Variants of a three-helix minibinder against a DUF2007 domain-containing protein

The target is a DUF2007 domain-containing protein from Thermithiobacillus, and the site considered here sets a mixed chemical problem. Greasy side chains lie beside acidic ones on its helices, while its loops offer aromatic rings, amide side chains and exposed backbone groups. A binder must bury the first kind of surface without leaving the second unsatisfied. Every statement about binding below, structures and outcomes alike, comes from computed predictions and not from measurement.

The target sequence is: MRKIYQAANLFEAQILRDRLEAAHLRAEVFNAHAHSAAGALPVTEIYPEVWILEDNDWDLALRVLGEYQAELQAGNQCERRCQKCGEMVPGNFASCWNCGTELAEDC

The binder is a minibinder of 74 residues, and its starting sequence is: SEEAELRALAVVIFRSIGQFVEKYIKKKGGKISADDIEELRKRFDKAFARHRKLRDFLEEFFERMLRLLRALAQ

Predicted structure:
């Protein structure tokens, strides 16, 4: 098996694994980072990896990854600053996730 | 297509949700409780109150995230 992607967080790794499985490609999420020894939940200190279990699936898996990365670039990346706390929030949120302030219209 | 546009948007949004959840957990010292999970659900519902169709599309991913957090919290 071969590592195809290192995700920013566990939730991103699950998205990519789900896409690979939907394309009938066997994939697993592994945590290769060793810094969870402090007893904290691994979701805060892990750098999850997505691995393709069947080497023969590699070329198809690269196409699925390419589509995923194209969607990341094509997605709405408008951000706006919360007027109350100053946190940057994606433009289609109805409220600031950090302080709960209602946000006006989307970008 | 509308489904393709929603999928692309959902990927960007769920990646952002993941970052906010990691930040929330770090503020709690890396430990979360059932009350924290309820708070995250409340924040999700409030954040997408104006975007029902997008919220419905994201619901499956958000519920999977909460199930993962519940398993890790035990």
């Amino acid at each position: 098996m071969r590592k195809i992607y290192q995700a920013a967080n566990l939730f991103e790794a699950q998205i990519l694994r789900d896409r690979l499985e939907a394309a009938h490609l066997r994939a697993e999420v592994f945590n290769a980072h060793a810094h969870s020894a402090a007893g904290a939940l691994p979701v805060t200190e892990i750098y999850p990896e997505v691995w393709i279990l069947e080497d023969n699936d590699w070329d198809l898996a690269l196409r699925v990854l390419g589509e995923y990365q194209a969607e990341l670039q094509a997605g709405n990346q408008c951000e706006r600053r919360c007027q109350k706390c100053g946190e940057m929030v994606p433009g289609n949120f109805a409220s600031c996730w950090n302080c709960g302030t209602e946000l006006a219209e989307d970008c | 297509s509308e489904e393709a546009e929603l999928r692309a948007l959902a990927v960007v949004i769920f990646r952002s949700i993941g970052q906010f959840v990691e930040k929330y957990i770090k503020k709690k010292g890396g430990k979360i409780s059932a009350d924290d999970i309820e708070e995250l659900r409340k924040r999700f519902d409030k954040a997408f109150a104006r975007h029902r169709k997008l919220r419905d599309f994201l619901e499956e991913f958000f519920e999977r995230m909460l199930r993962l957090l519940r398993a890790l919290a035990q």

In the starting model, helix 1 of the binder runs across much of the site. Its V11 and V12 meet target residues Y68 and L72, its F14 and V21 meet target F11, and its F20 sits among target P90, F93 and W97. Helix 2 of the binder covers the target loop from F93 to G100, and helix 3 places M65, L68 and L69 against target L10 and F11. Charge pairs link binder R15, K23 and R64 to target E12, E87 and D18. This design is the first incumbent; each variant is compared with the incumbent of its moment and replaces it only if predicted to bind better.

The first variant carries E22D, on helix 1. With this mutation, predicted binding holds about steady, and the incumbent stays. E22 packs against target N9, whereas D22 makes only marginal contact with N9 and F11. The shorter side chain keeps the same negative charge, which probably explains why so little changes.

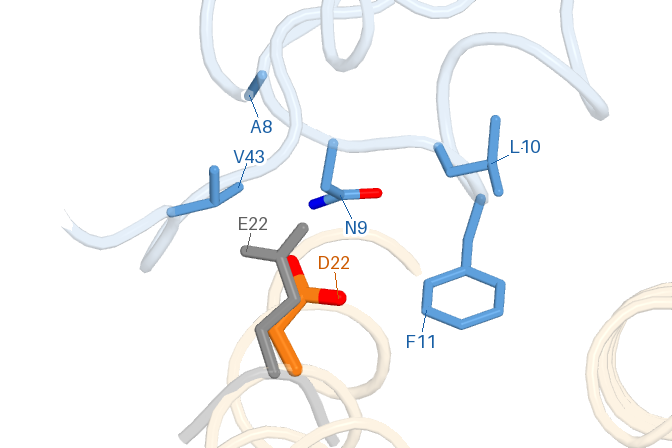
Close-up of E22D near target N9 and F11, with the old side chain in gray, the new one in orange and the target's residues in blue. These views use one predicted model apiece and draw its polar contacts as dashes; a bond that most other predictions lack is treated as absent in the text.

The next variant is V12S, also on helix 1. The binder appears to bind the target more tightly in the prediction, and S12 is carried forward. V12 packs on target L72, G75 and Q77. S12 gives up the contact with L72 but hydrogen-bonds to the backbone of G75 and to Q77. A small hydroxyl side chain plausibly suits this polar edge better than a greasy one. The gain comes despite the loss of contacts from binder R50 and H51 to target D106.

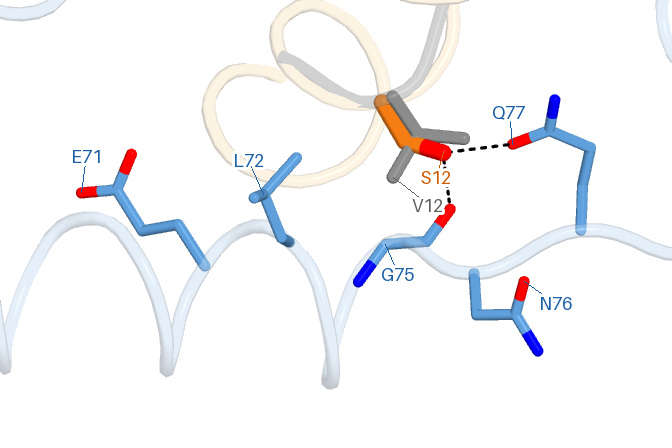
Close-up of V12S beside target L72, G75 and Q77.

A8V/A47S/R64Q/L68Y changes all three helices at once. Following these mutations, the binder is predicted to bind the target more weakly, and none is kept. V8 retains target E71 but loses A74. S47 gains hydrogen bonds around S95 and W97 while losing its packing on F93. Q64 drops the salt bridge with target D18, and Y68 keeps L10 but not F11. The lost charge pair and greasy contacts may outweigh the new hydrogen bonds, though the variant cannot say which mutation matters most.

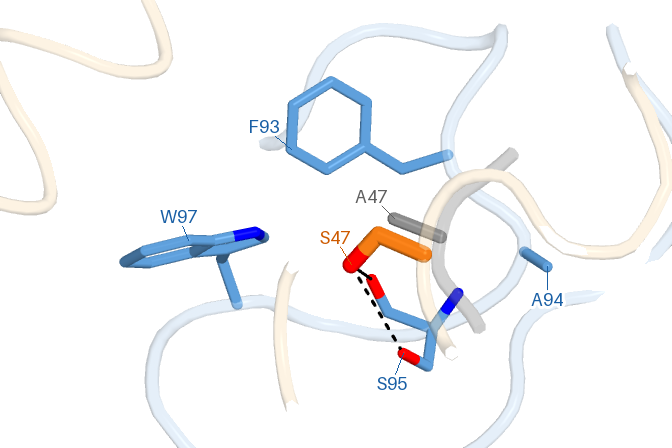
Close-up of A47S, with target F93, A94, S95 and W97.

G18R places a long, charged side chain in the middle of helix 1. Re-modelled with this mutation, the binder is predicted to bind the target far more loosely, and G18 is retained. G18 has only marginal contact with target N9 and F11, and the prediction finds no reliable placement for the variant. Contacts for R18 therefore cannot be read, but the likeliest difficulty is bulk: glycine has no side chain, and the helix lies close to the target here.

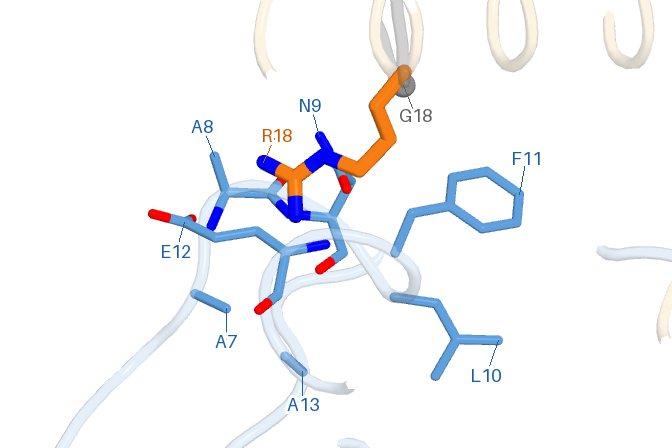
Close-up of G18R laid onto the earlier design's pose, near target N9, F11 and E12.

S12M/F20S/L72K/Q74F comes next. With these four mutations, predicted binding weakens greatly, and the incumbent is unchanged. Again the complex has no dependable pose, so only what is removed can be described. S12 supplies the hydrogen bonds to target G75 and Q77, F20 packs on target W97, and L72 packs on target L41; Q74 has no steady contact. Replacing an aromatic ring with serine and a greasy side chain with a charged one probably costs buried surface, but the four effects cannot be separated.

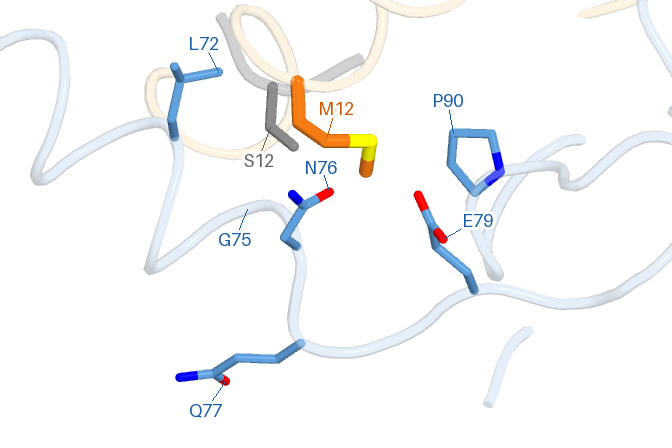
Close-up of S12M, with target L72, G75 and Q77 among the residues drawn.

I13T is a single mutation one residue further along helix 1 from S12. With it, the binder appears to bind the target much more tightly in the prediction, and T13 joins the incumbent. I13 packs on target N92 and F93. T13 still packs on F93 but meets N92 with a hydrogen bond. Threonine likely satisfies the polar amide while keeping some greasy surface for the ring. Elsewhere, binder K27 gains a hydrogen bond to target N98, the backbone of A47 gains one to S95, and L54 comes to rest on N92.

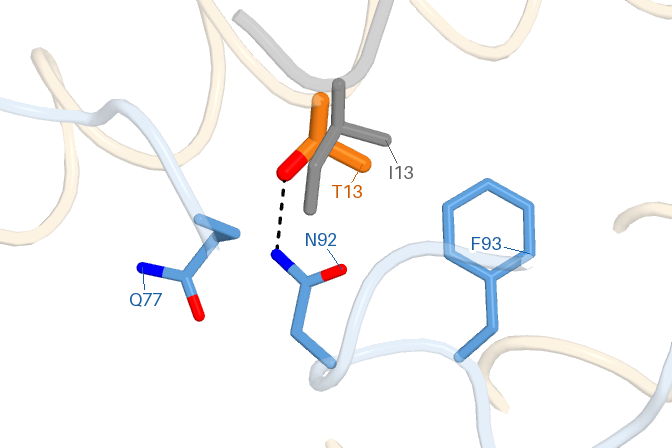
Close-up of I13T, with target Q77, N92 and F93.

R50K exchanges one positively charged side chain for another in the loop after helix 2. Following this mutation, the binder is predicted to bind about as strongly as before, and R50 stays for now. R50 packs on target A94 in the incumbent, while K50 makes only slight contact with A94 and E102. The conserved charge and modest starting contact fit the small effect.

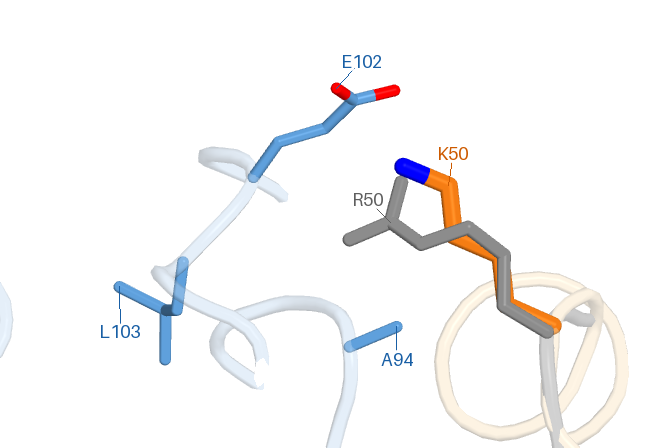
Close-up of R50K, with target A94, E102 and L103.

M65F changes a greasy position on helix 3. With this mutation, the binder is predicted to bind the target much more loosely, and M65 is kept. The direct contacts do not foretell this: M65 packs on target F11, and F65 packs on both F11 and L10. Around it, however, binder L68 loses F11 and R64 loses its hydrogen bond to target Q14. One possible reading is that the bulkier, stiffer ring disturbs its neighbors.

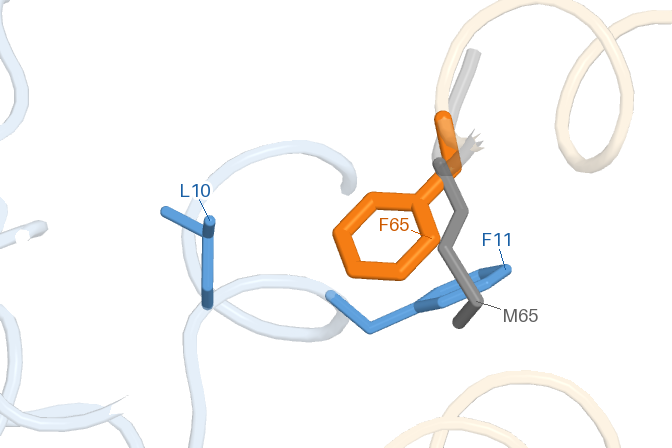
Close-up of M65F against target L10 and F11.

S16V/G18H/G30L/R43Y spans helix 1, the following loop and helix 2. Binding is predicted to weaken severely with this combination, and nothing is carried forward. In the incumbent, S16 packs on target F93, G18 lies close to N9 and F11, G30 shares a backbone hydrogen bond with L41, and R43 both packs on W97 and hydrogen-bonds to its backbone. The variant has no trustworthy pose. Added bulk at G18 is a plausible contributor, but the other three mutations may matter as much.

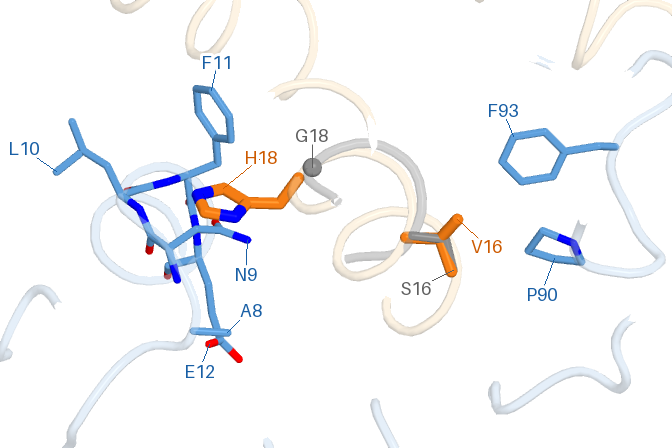
Close-up of S16V and G18H laid onto the earlier design's pose, with target N9, F11 and F93 among the residues drawn.

A8W/L9H/Q19T/F20H rebuilds one face of helix 1. Re-modelled this way, the binder is predicted to bind the target far less tightly, and the incumbent stands. W8 keeps A8's contacts with target E71 and A74, and T19 gains a hydrogen bond to N9. H9, however, only skims Q77, where L9 packs firmly, and H20 keeps F93 and W97 but loses E87 and P90. The more polar rings probably fill the greasy surface less well, though W8 could also contribute.

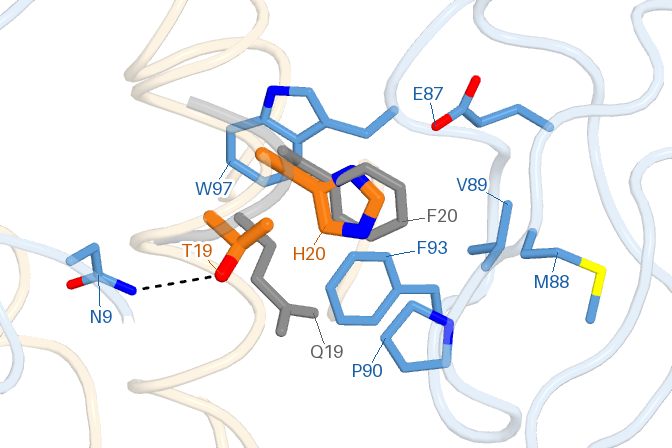
Close-up of F20H and Q19T, with target N9, P90, F93 and W97 among the residues drawn.

F14L/E22D/R50K/F61Q brings back two mutations already seen singly and adds two more. With the four together, the binder appears to bind the target more tightly in the prediction, and all four are carried forward. L14 keeps target I15 but gives up F11, while D22 now packs on both N9 and F11. K50 keeps A94, and Q61 trades packing on I15 for marginal contact with D18. Binder I25 also gains F11, and L40 gains W97. Since E22D and R50K alone change little, the benefit may come from F14L, F61Q or the combination; the contacts do not settle it.

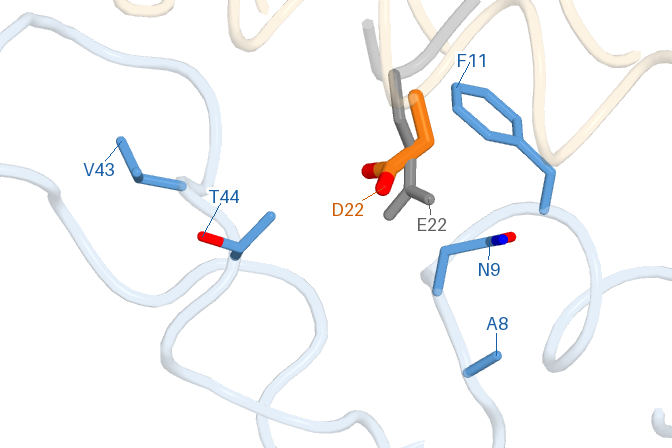
Close-up of E22D in the combined variant, with target N9 and F11 among the residues drawn.

A8F/R15Q/K27E/F48L follows. Predicted binding weakens sharply with these mutations, and none is kept. F8 and L48 preserve the packing of the side chains they replace. Q15 still packs on target L72 but loses the salt bridge with E12, and E27 loses the hydrogen bond that K27 makes to N98. Removing the positive charge opposite E12 is a likely cost, although the mutations are not tested apart.

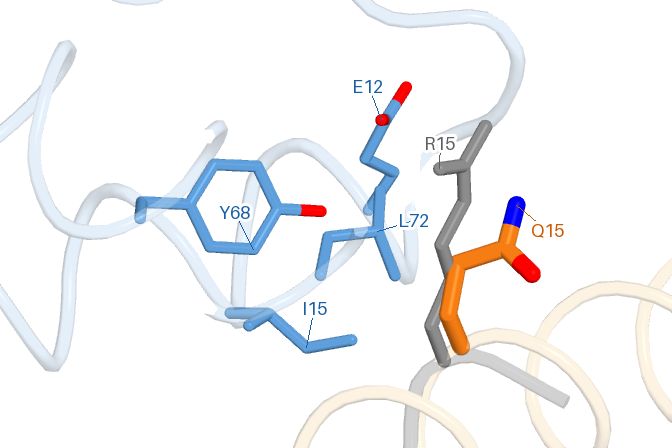
Close-up of R15Q, with target E12, I15, Y68 and L72.

G18A/Q19M/K27S/R43N touches helices 1 and 2. Following these mutations, the binder is predicted to bind the target more strongly, and all four enter the incumbent. A18 packs on target F11, and M19 packs on A8, where Q19 only grazed N9. S27 gives up the hydrogen bond to N98. N43 still packs on W97 and hydrogen-bonds to its backbone, but no longer to that of N98. The added greasy contact from A18 and M19 may help, though no single mutation can be credited.

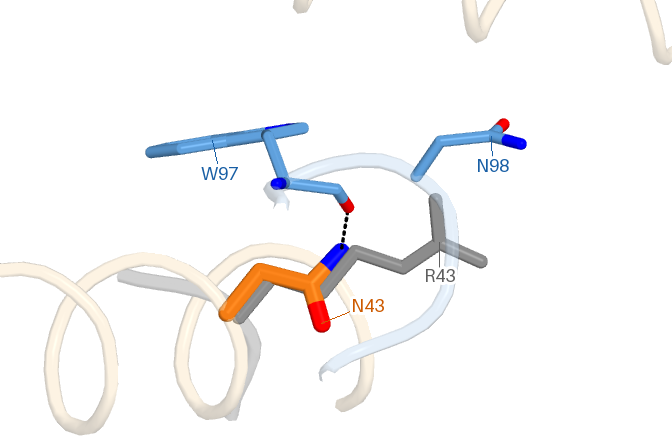
Close-up of R43N, with target W97 and N98.

M65N returns to helix 3. With this mutation, the binder is predicted to bind the target more loosely, and M65 remains. M65 packs on target F11 and I15 in the incumbent; N65 keeps only F11. Binder Q61 gains contact with I15 and a hydrogen bond to D18, evidently without making up the difference. A polar amide is probably a poor match for this greasy patch.

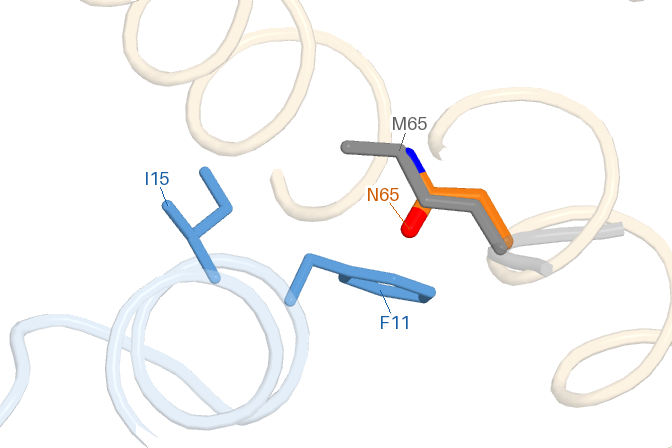
Close-up of M65N, with target F11 and I15.

R64K is a like-for-like exchange of charge on helix 3. Binding is predicted to hold about steady, and the incumbent keeps R64. Both side chains form a salt bridge with target D18, so the main interaction at this position survives.

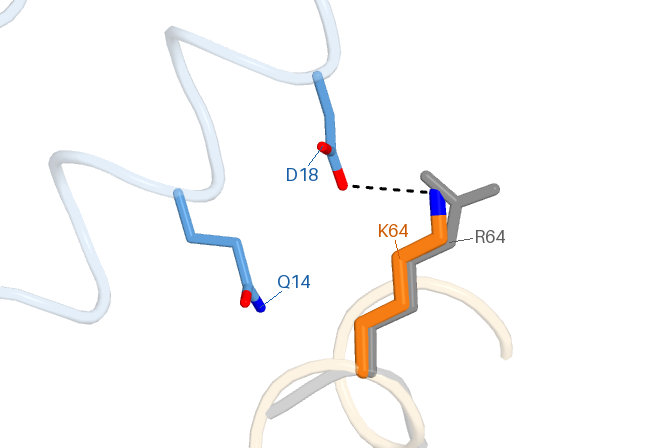
Close-up of R64K, with target Q14 and D18.

E39K reverses a charge on helix 2. With this mutation, the binder appears to bind the target about as tightly in the prediction, and E39 is retained. Neither side chain has a steady contact with the target, which fits the small effect. Binder L69 gains target F11 while M65 loses I15, a minor rearrangement elsewhere.

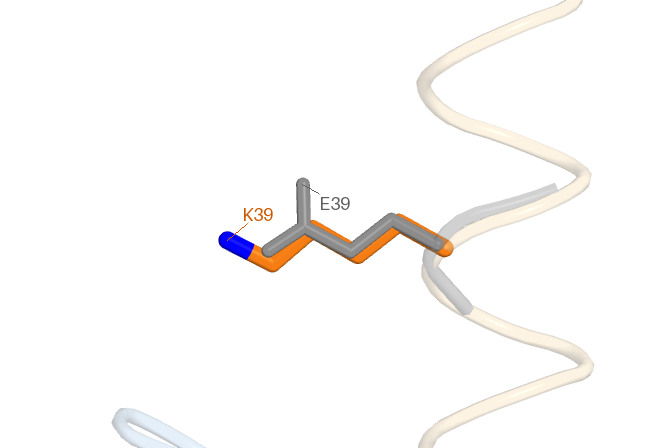
Close-up of E39K, where no target residue is close enough to be drawn.

I25V trims a greasy side chain near the end of helix 1. Following this mutation, the binder is predicted to bind about as strongly as before, and I25 stays. Both residues pack on target F11 and L41, so the smaller one appears to serve equally well.

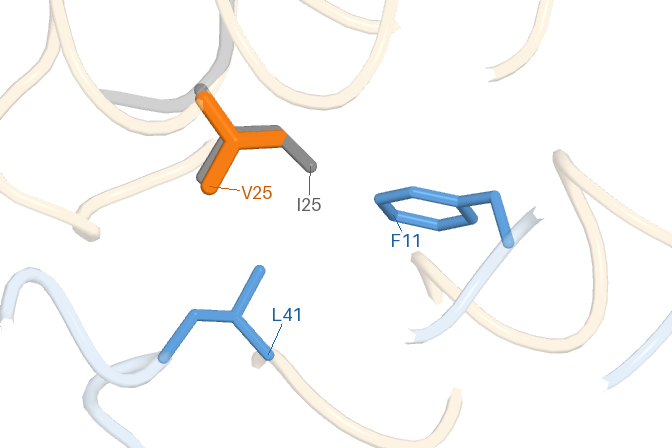
Close-up of I25V, with target F11 and L41.

The overall best is therefore the incumbent formed by G18A/Q19M/K27S/R43N on top of the earlier accepted mutations. It is predicted to bind far better than the starting design, and its modelled interface is confident. Its sequence is: SEEAELRALAVSTLRSIAMFVDKYIKSKGGKISADDIEELRKNFDKAFAKHRKLRDFLEEQFERMLRLLRALAQ

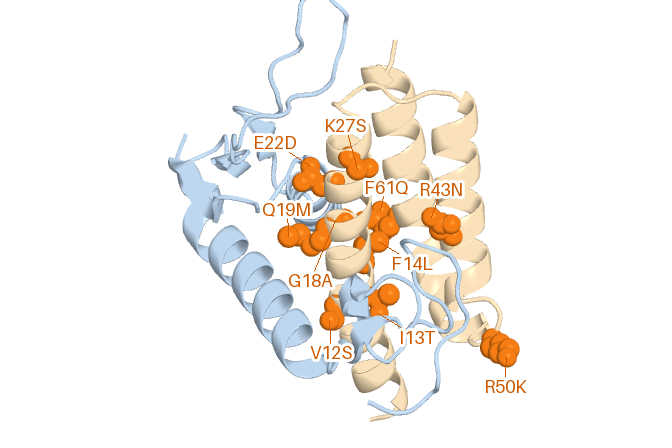
The whole final complex, with the target in pale blue, the binder in pale orange, and the side chains that differ from the start as orange spheres.

Taken together, the predictions favor a binder that matches each part of this target with its own chemistry. The clearest lessons come from single mutations on helix 1. Position 12 favors a small hydroxyl side chain that can hydrogen-bond at target G75, and position 13 favors threonine, which serves both target N92 and F93. Position 18 calls for something small: arginine alone is strongly disfavored, histidine appears only in a failed combination, and alanine appears in a successful one.

On helix 3, position 65 favors the flexible, greasy methionine against target F11 and I15; both phenylalanine and asparagine are predicted to be worse. Position 64 accepts either arginine or lysine opposite target D18, while the neutral glutamine occurs only in a weaker combination. R15 opposite target E12 looks similar, though its loss is tested only alongside other mutations.

F20 on helix 1 is best left as a large aromatic side chain among target P90, F93 and W97, since serine and histidine both appear in much weaker variants, though never alone. At position 43, asparagine can keep the contacts with W97, so arginine does not seem essential. Positions 22, 25, 39 and 50 tolerate the conservative or distant changes tried singly. What the predictions advise against is bulk where the helix runs close to the target, polar side chains in the patch around F11 and I15, and the loss of positive charge opposite the target's acids.